Side-chain changes in a minibinder against a gene transfer agent family protein

The target is a gene transfer agent family protein, or possibly one domain of it. Its binding site is mostly helical, with a broad hydrophobic surface and several polar and charged patches.

Target sequence: MNPNPTSLTEIAAGARSAMFLGTEIAWRLTDVLVAKGILTKGEARSTLYAIAGGIRDDADGTTSTESTEVLARHLEEAGDRYKA

The binder is a 94-residue, three-helix minibinder that starts as: NEPNRRFTGAEIRELFRLFTRLFKAYIVFAESFETDVSRAIAALEEILRIFDQLEALDPLDAPVLADYRANVETRLGAFREYQARERAASGEPS

Structure prediction before any mutation:
């Protein structure tokens, strides 16, 4: 009999990388808003950079400084997509 | 036949707030799922609330968010089921 136990490791496949999904969502949504004319490219870039700065400033005990710095850099990279 | 309207400054600030909350919730989930399943579940629930608020801010977000929402709902169900099994196992006296 080959039981199919559900362990934390099995249900958590890919869970460590989930922290990058926030940045992916941000740039995909921002892209749609720019493409539809709801945000300008300048507004999109400024918003993504402001979030990166806010995340760095708000590194409290709920999230690690290492994780916040990685995500802040990804946000800045996404914002750079809107440079002319 | 008006094209899509521009966001106001207030709407841009709300977008900023929602994205900031979203990033934190995903980090909390990624950092807690191994050691604090209750906190991980709460983080996934917060992400779903943020998705609702993003869609309320602009309905154009809904198609972009659909796959991410389905993924979060699937993870939430799996972690709730894990938690239930863990409780049952820990409550078994000899």
């Amino acid at each position: 009999m080959n039981p199919n136990p559900t362990s934390l490791t099995e249900i958590a496949a890919g869970a460590r990388s989930a922290m990058f999904l926030g940045t992916e969502i941000a740039w995909r949504l921002t892209d749609v808003l720019v493409a539809k004319g709801i945000l300008t490219k300048g507004e999109a870039r400024s918003t993504l950079y402001a979030i990166a700065g806010g995340i760095r400033d708000d590194a409290d005990g709920t999230t690690s400084t290492e994780s916040t710095e990685v995500l802040a850099r990804h946000l800045e990279e996404a914002g750079d997509r809107y440079k002319a | 036949n008006e094209p899509n309207r521009r966001f106001t400054g207030a709407e841009i600030r709300e977008l900023f707030r929602l994205f900031t909350r979203l990033f934190k919730a995903y980090i909390v989930f990624a950092e807690s799922f191994e050691t604090d399943v209750s906190r991980a579940i709460a983080a996934l629930e917060e992400i779903l609330r943020i998705f609702d608020q993003l869609e309320a801010l602009d309905p154009l977000d809904a198609p972009v968010l659909a796959d991410y929402r389905a993924n979060v709902e699937t993870r939430l169900g799996a972690f709730r089921e894990y938690q239930a099994r863990e409780r049952a196992a820990s409550g078994e006296p000899s």

All structures here are computed, and so is every judgment that a change strengthens, weakens or preserves binding; nothing is measured. Each variant is built on the best design so far, the incumbent, and compared with it. Changes are always in the binder, and residues belong to the binder unless identified as the target's.

Variant 1. Problem: Assume Tyr68→Pro is introduced. Is binding predicted to drop? Solution: Yes, it is predicted to drop sharply. Tyr68, in helix 3, hydrogen-bonds to target Glu24 and Arg28 and rests against target Ile25. With proline there, the binder cannot be placed reliably. Proline cannot make those bonds and tends to break helices, so either effect could be responsible.

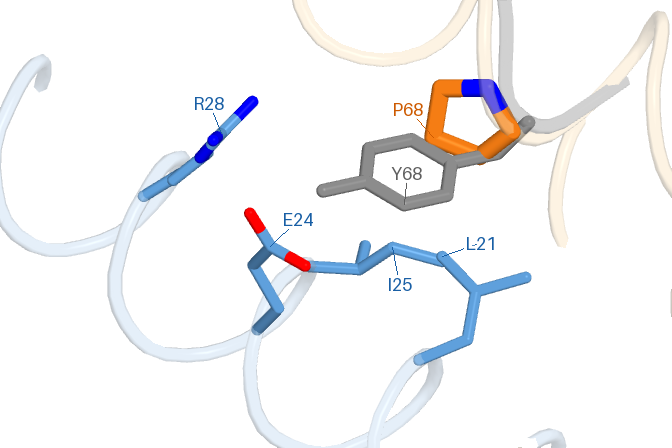
Tyr68→Pro, with the old side chain in gray, the new one in orange, and target Leu21, Glu24, Ile25 and Arg28 in blue. Dashes in these pictures mark polar contacts in a single prediction; only those that persist from model to model count as bonds in the text.

Variant 2. Problem: Should Leu15→Ser/Phe19→Val be considered a gain-of-binding variant? Solution: No, it is predicted to lose binding. In helix 1, position 15 gives up its light contact with target Leu33 and Leu39, while position 19 keeps target Ala26 and Ile51 but no longer reaches target Leu29. Phe7 also loses its backbone hydrogen bond to target Ile38. Together, the smaller side chains probably cover this hydrophobic surface too thinly.

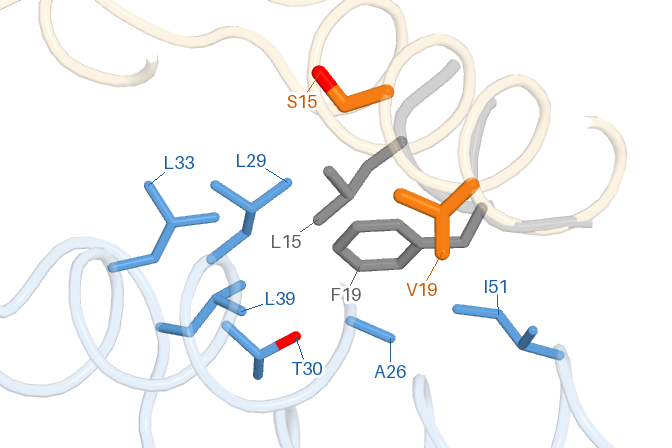
Leu15→Ser/Phe19→Val beside target Ala26, Leu29, Leu33, Leu39 and Ile51.

Variant 3. Problem: Briefly, what does Ile27→Thr/Phe29→Gly/Tyr68→Met do to binding? Solution: It severely impairs predicted binding. Ile27 sits against target Thr63 and Leu71, whereas threonine only skims that area. Gly29 gives up target Ala15 and Ala18 and may loosen helix 1. Met68 touches target Leu21 and Ile25 but lacks tyrosine's hydrogen bonds. With three losses at once, none can take the blame alone.

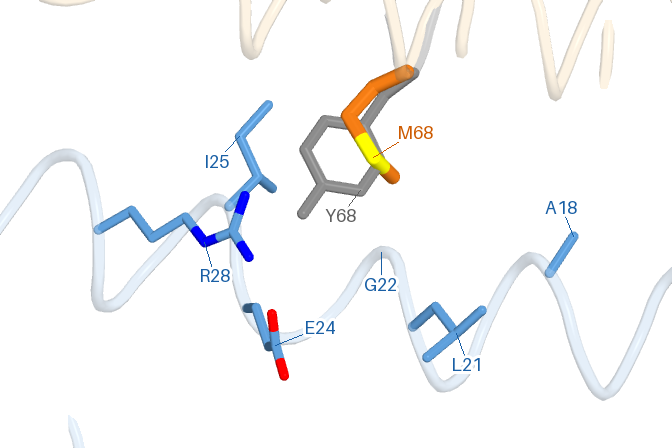
Tyr68→Met with target Leu21, Glu24, Ile25 and Arg28.

Variant 4. Problem: Verdict on Phe16→Met/Leu65→Arg/Arg75→Thr? Solution: Highly detrimental, by prediction. In the incumbent, Phe16 lies against target Ala50 and Ile51, Leu65 meets target Leu29, and Arg75 hydrogen-bonds to the backbone of target Ala13. The variant yields no trustworthy complex, so its contacts cannot be read. A charge placed beside target Leu29 is one plausible cause.

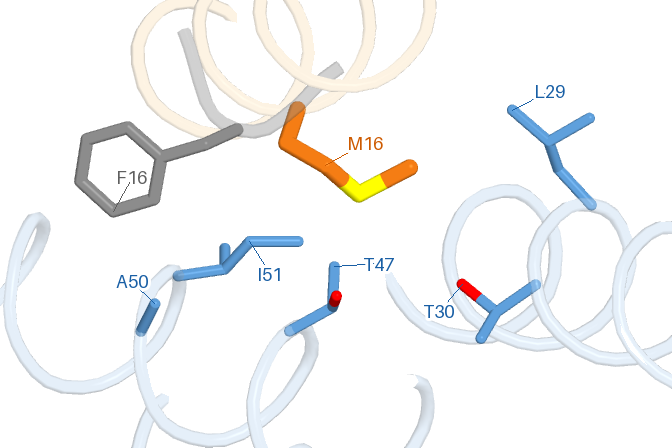
Phe16→Met near target Thr47, Ala50 and Ile51.

Variant 5. Problem: Is Ala78→Trp/Phe79→Tyr likely to make the binder stickier? Solution: No, predicted binding is about unchanged. Both helix 3 positions stay on target Ile11. Trp78 additionally reaches target Pro5, and Tyr79 trades target Ala12 for target Leu8, while Glu34 loses its salt bridge to target Arg16. This end of the site seems to accept larger rings without rewarding them.

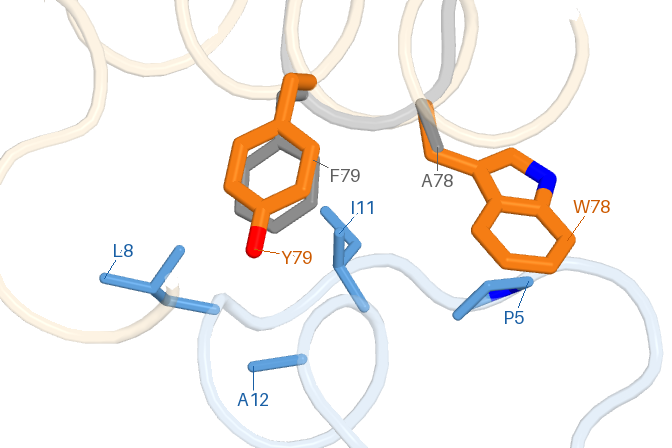
Ala78→Trp/Phe79→Tyr with target Pro5, Leu8, Ile11 and Ala12.

Variant 6. Problem: Does the Arg6→Lys variant hold on to the target more tightly? Solution: Seemingly not; its modelled grip stays similar. Arg6, in the loop before helix 1, forms a salt bridge with target Glu43. Lysine keeps the positive charge but instead hydrogen-bonds to the backbone of target Gly37. Either the exchange is even or neither contact matters much.

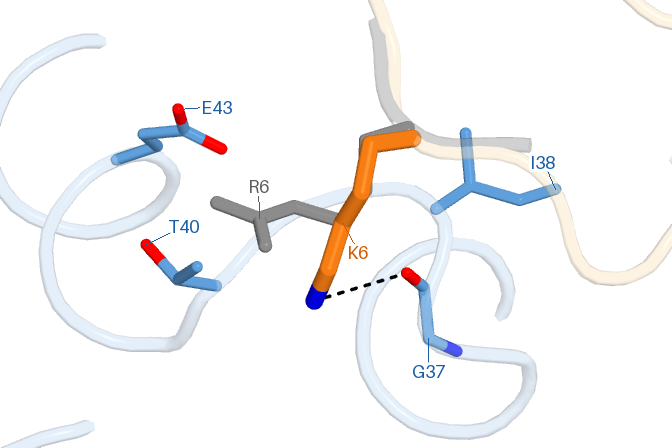
Arg6→Lys near target Gly37, Ile38, Thr40 and Glu43.

Variant 7. Problem: Assume Leu22→Val/Glu31→Lys/Tyr68→Val is introduced. Is binding predicted to drop? Solution: Yes, a large drop is predicted. The binder shifts on the target, and position 22 moves from target Ile25 to target Leu29. Glu31's hydrogen bonds to target Ser64 give way to a lysine contact with target Ile55. Val68 still touches target Glu24 and Ile25 but makes no hydrogen bonds to the target. Losing two polar anchors may be what lets the binder slide.

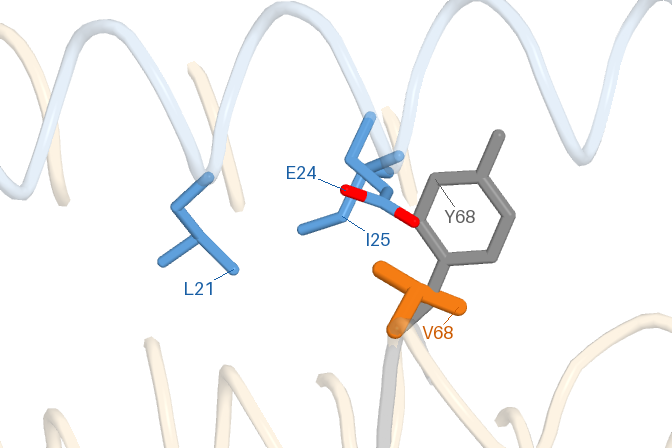
Tyr68→Val with target Leu21, Glu24 and Ile25, the old binder overlaid on the new pose.

Variant 8. Problem: Should Arg6→Pro/Phe29→Tyr be considered a gain-of-binding variant? Solution: No, the predicted effect is neutral. Pro6 gives up the salt bridge to target Glu43 and only grazes target Gly37 and Ile38. Tyr29 covers target Ala15 and Ala18 just as phenylalanine does, suggesting that the ring supplies the contact and the hydroxyl adds little.

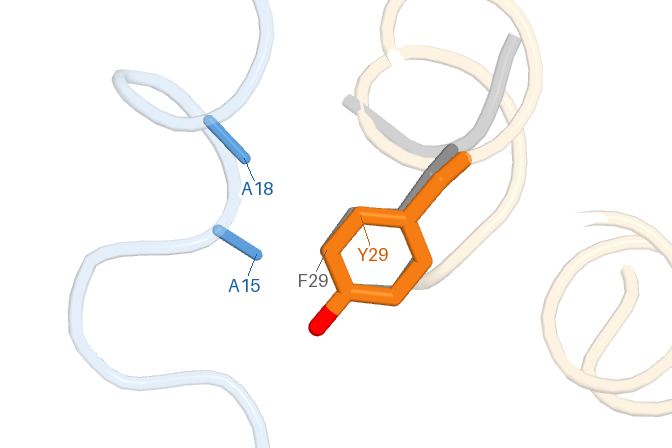
Phe29→Tyr beside target Ala15 and Ala18.

Variant 9. Problem: Briefly, how does Tyr26→Val/Ala30→Trp/Leu65→Tyr affect binding? Solution: It greatly impairs computed binding. The incumbent's Tyr26 spreads over target Ala18, Leu21, Gly22 and Ile25, Ala30 fits against target Arg16 and Met19, and Leu65 meets target Leu29. No dependable binding arrangement emerges for the variant. Valine may leave a gap while the two new rings crowd their neighbours, but these effects cannot be separated.

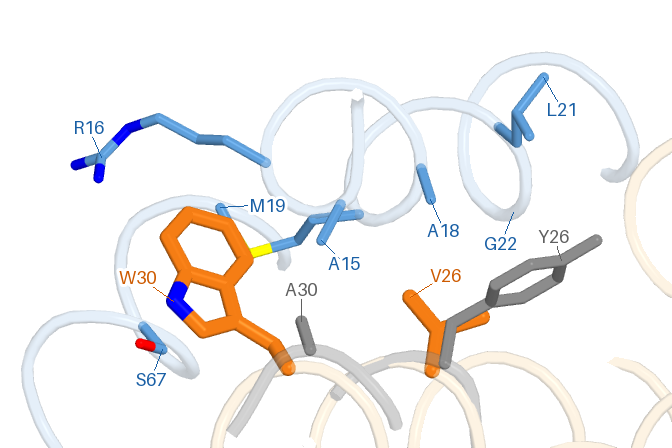
Tyr26→Val/Ala30→Trp with target Arg16, Ala18, Met19, Leu21 and Gly22.

Variant 10. Problem: Verdict on Phe16→Val/Ile27→Gln? Solution: Beneficial for predicted binding, and both changes carry forward in a new incumbent. In helix 1, Val16 retains target Ala50 and Ile51 and adds target Thr47. Gln27 keeps isoleucine's contacts with target Thr63 and Leu71 while adding hydrogen bonds to target Ser67 and Thr68. An amide on a flexible stem plausibly suits this hydroxyl-rich patch, although neither change is tested alone.

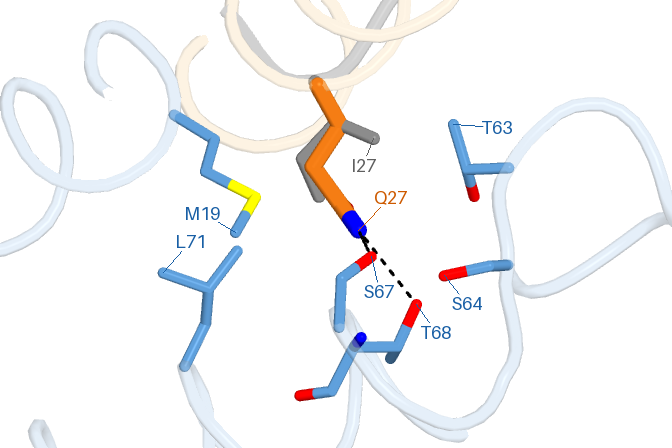
Ile27→Gln among target Thr63, Ser64, Ser67, Thr68 and Leu71.

Variant 11. Problem: Is Phe33→Ala likely to make the binder stickier? Solution: Yes, it is predicted to be stickier, and the change joins the incumbent. Phe33, at the end of helix 1, presses against target Ala12, Ala15 and Arg16, whereas alanine only brushes target Leu8, Ala12 and Ala15. Leu22 gains target Gly22, but helix 3 sheds some packing. The contacts do not explain the gain; perhaps the bulky ring hinders how the helix settles.

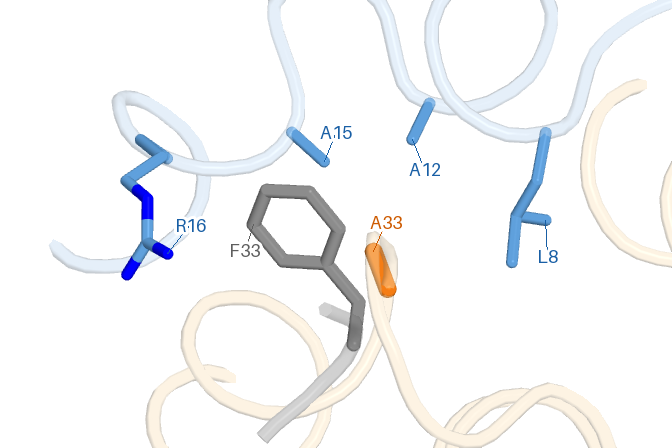
Phe33→Ala with target Leu8, Ala12, Ala15 and Arg16.

Variant 12. Problem: Does the Val64→Met/Tyr68→Val/Tyr82→Phe variant hold on more tightly? Solution: Seemingly not; its predicted grip loosens. Loop position 64 keeps target Leu29 and swaps target Val32 for target Arg28. Phe82 preserves tyrosine's contacts with target Ser7, Leu8 and Ile11. Val68 retains only target Ile25, losing the hydrogen bonds to target Glu24 and Arg28. That makes it the leading suspect, though the other changes may contribute.

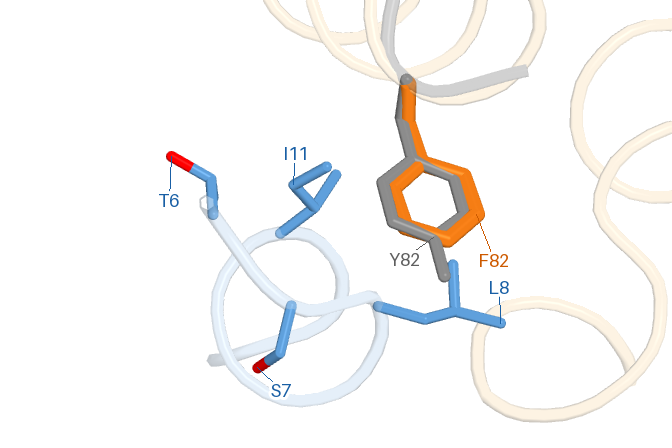
Tyr82→Phe beside target Thr6, Ser7, Leu8 and Ile11.

Variant 13. Problem: Assume Glu34→Val is introduced. Is binding predicted to drop? Solution: No, it is predicted to stay about level. Glu34, in the loop after helix 1, pairs with the charge of target Arg16, while valine makes only faint contact with target Leu8 and Ala12. The salt bridge may be worth little because water can also satisfy both charges.

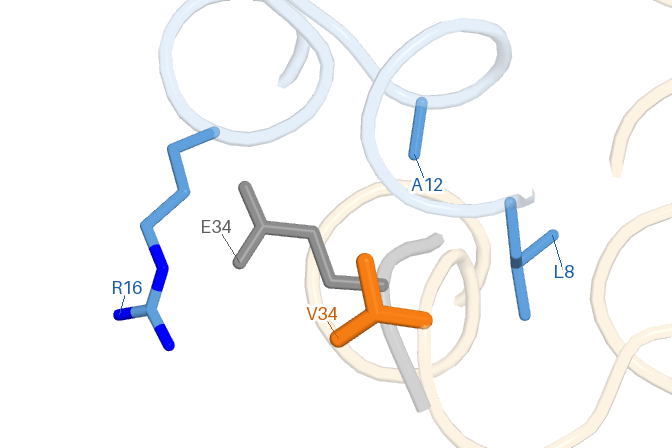
Glu34→Val near target Leu8, Ala12 and Arg16.

Variant 14. Problem: Should Asp61→Phe be considered a gain-of-binding variant? Solution: No, it is computed to be neutral. This loop aspartate already touches target Leu29, and phenylalanine extends the contact to target Leu33. Arg5 and Arg6 also pick up target Ile38. A ring looks well suited to these leucines, so the contacts leave the lack of improvement unexplained.

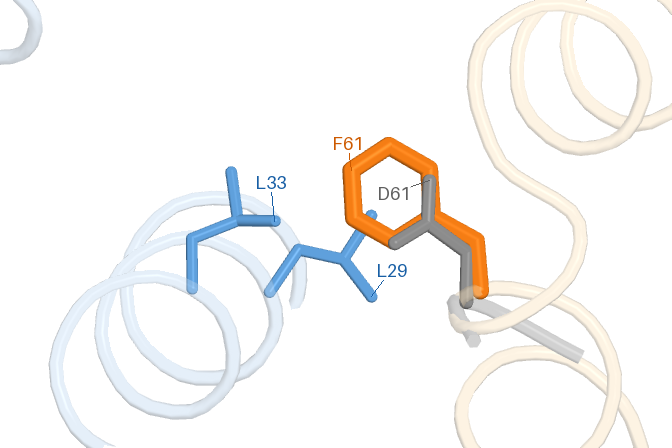
Asp61→Phe with target Leu29 and Leu33.

Variant 15. Problem: Briefly, what does Phe19→Leu/Phe23→Val/Asp58→Arg do to binding? Solution: It improves predicted binding, and all three changes enter the incumbent. Leu19 keeps target Ala26 and Ile51 but releases target Ile25 and Leu29. Val23 keeps target Thr23, Ile55 and Leu71 and adds target Gly22. Loop residue Arg58 rests on target Ile38, which aspartate scarcely reaches. New hydrogen bonds link Lys24 to target Thr63 and Gln27 to the backbone of target Ser64. Smaller side chains may seat helix 1 better, but the credit belongs to the set.

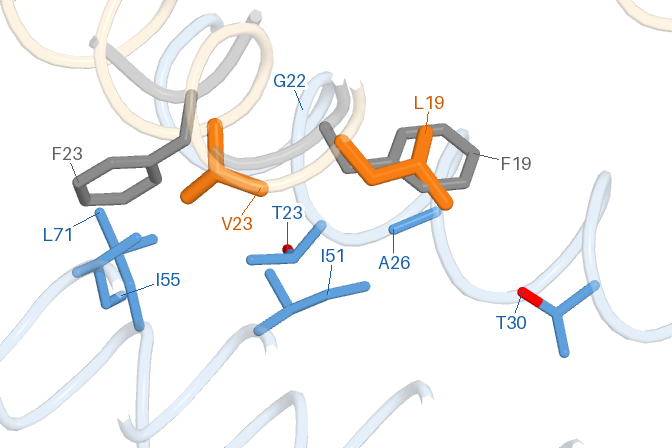
Phe19→Leu/Phe23→Val among target Gly22, Thr23, Ala26, Ile51, Ile55 and Leu71.

Variant 16. Problem: Verdict on Arg6→Ala? Solution: Neutral for predicted binding. Alanine loses the salt bridge to target Glu43 and makes only glancing contact with target Gly37 and Ile38. Together with the lysine and proline results, this suggests that the bridge is dispensable.

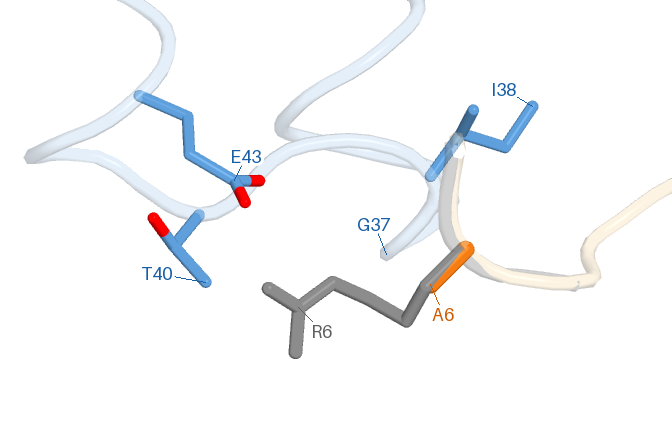
Arg6→Ala beside target Gly37, Ile38, Thr40 and Glu43.

Variant 17. Problem: Is Arg58→Asn likely to make the binder stickier? Solution: No, binding is expected to stay much the same, so the incumbent keeps Arg58. Arginine lies against target Ile38, while the shorter asparagine hardly meets target Leu33 and Ile38. Lys24 gains a hydrogen bond to the backbone of target Asp58, and Leu15 and Leu60 lose target Leu33. Arginine appears unnecessary, hinting that the gain in variant 15 owes more to the helix 1 changes or to removing aspartate.

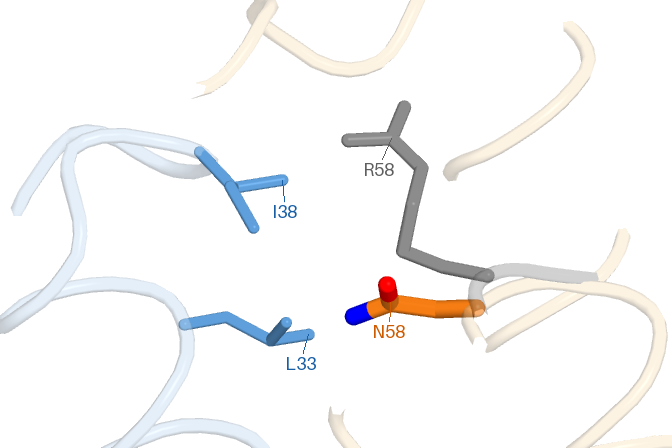
Arg58→Asn with target Leu33 and Ile38.

The best design overall is variant 15, which carries Phe16→Val/Phe19→Leu/Phe23→Val/Ile27→Gln/Phe33→Ala/Asp58→Arg. It is predicted to bind far better than the start, and its interface is modelled with confidence.

Final sequence: NEPNRRFTGAEIRELVRLLTRLVKAYQVFAESAETDVSRAIAALEEILRIFDQLEALRPLDAPVLADYRANVETRLGAFREYQARERAASGEPS

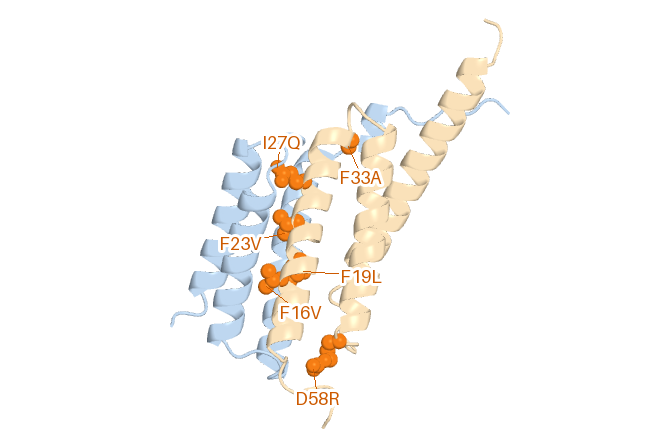
The whole final complex, with the target in pale blue, the binder in pale orange, and side chains that differ from the start as orange spheres.

What does this target want from a binder? The predictions favor a helix 1 that meets the hydrophobic surface around target Ala26, Ile51 and Ile55 with compact aliphatic side chains: Val16, Leu19 and Val23, alongside Leu15. They also favor Gln27, which both packs and hydrogen-bonds near target Ser64 and Thr68. These preferences come from grouped changes; only the advantage of a small residue at position 33 is shown in isolation. The best design keeps aromatic rings at positions 26 and 29 over target Ala18, a small Ala30, and Glu31 bonded to target Ser64.

On helix 3, the predictions favor Tyr68, whose ring covers target Ile25 while its hydroxyl engages target Glu24 and Arg28. Every variant that replaces it fares worse, although only proline is tried alone. The salt bridges from positions 6 and 34 look optional, and extra bulk at 61, 78 and 79 brings no predicted benefit. The predictions argue against proline at 68, and against combinations that shrink 15 and 19 together, strip the ring from 26 or 29, or put charge or bulk at 65.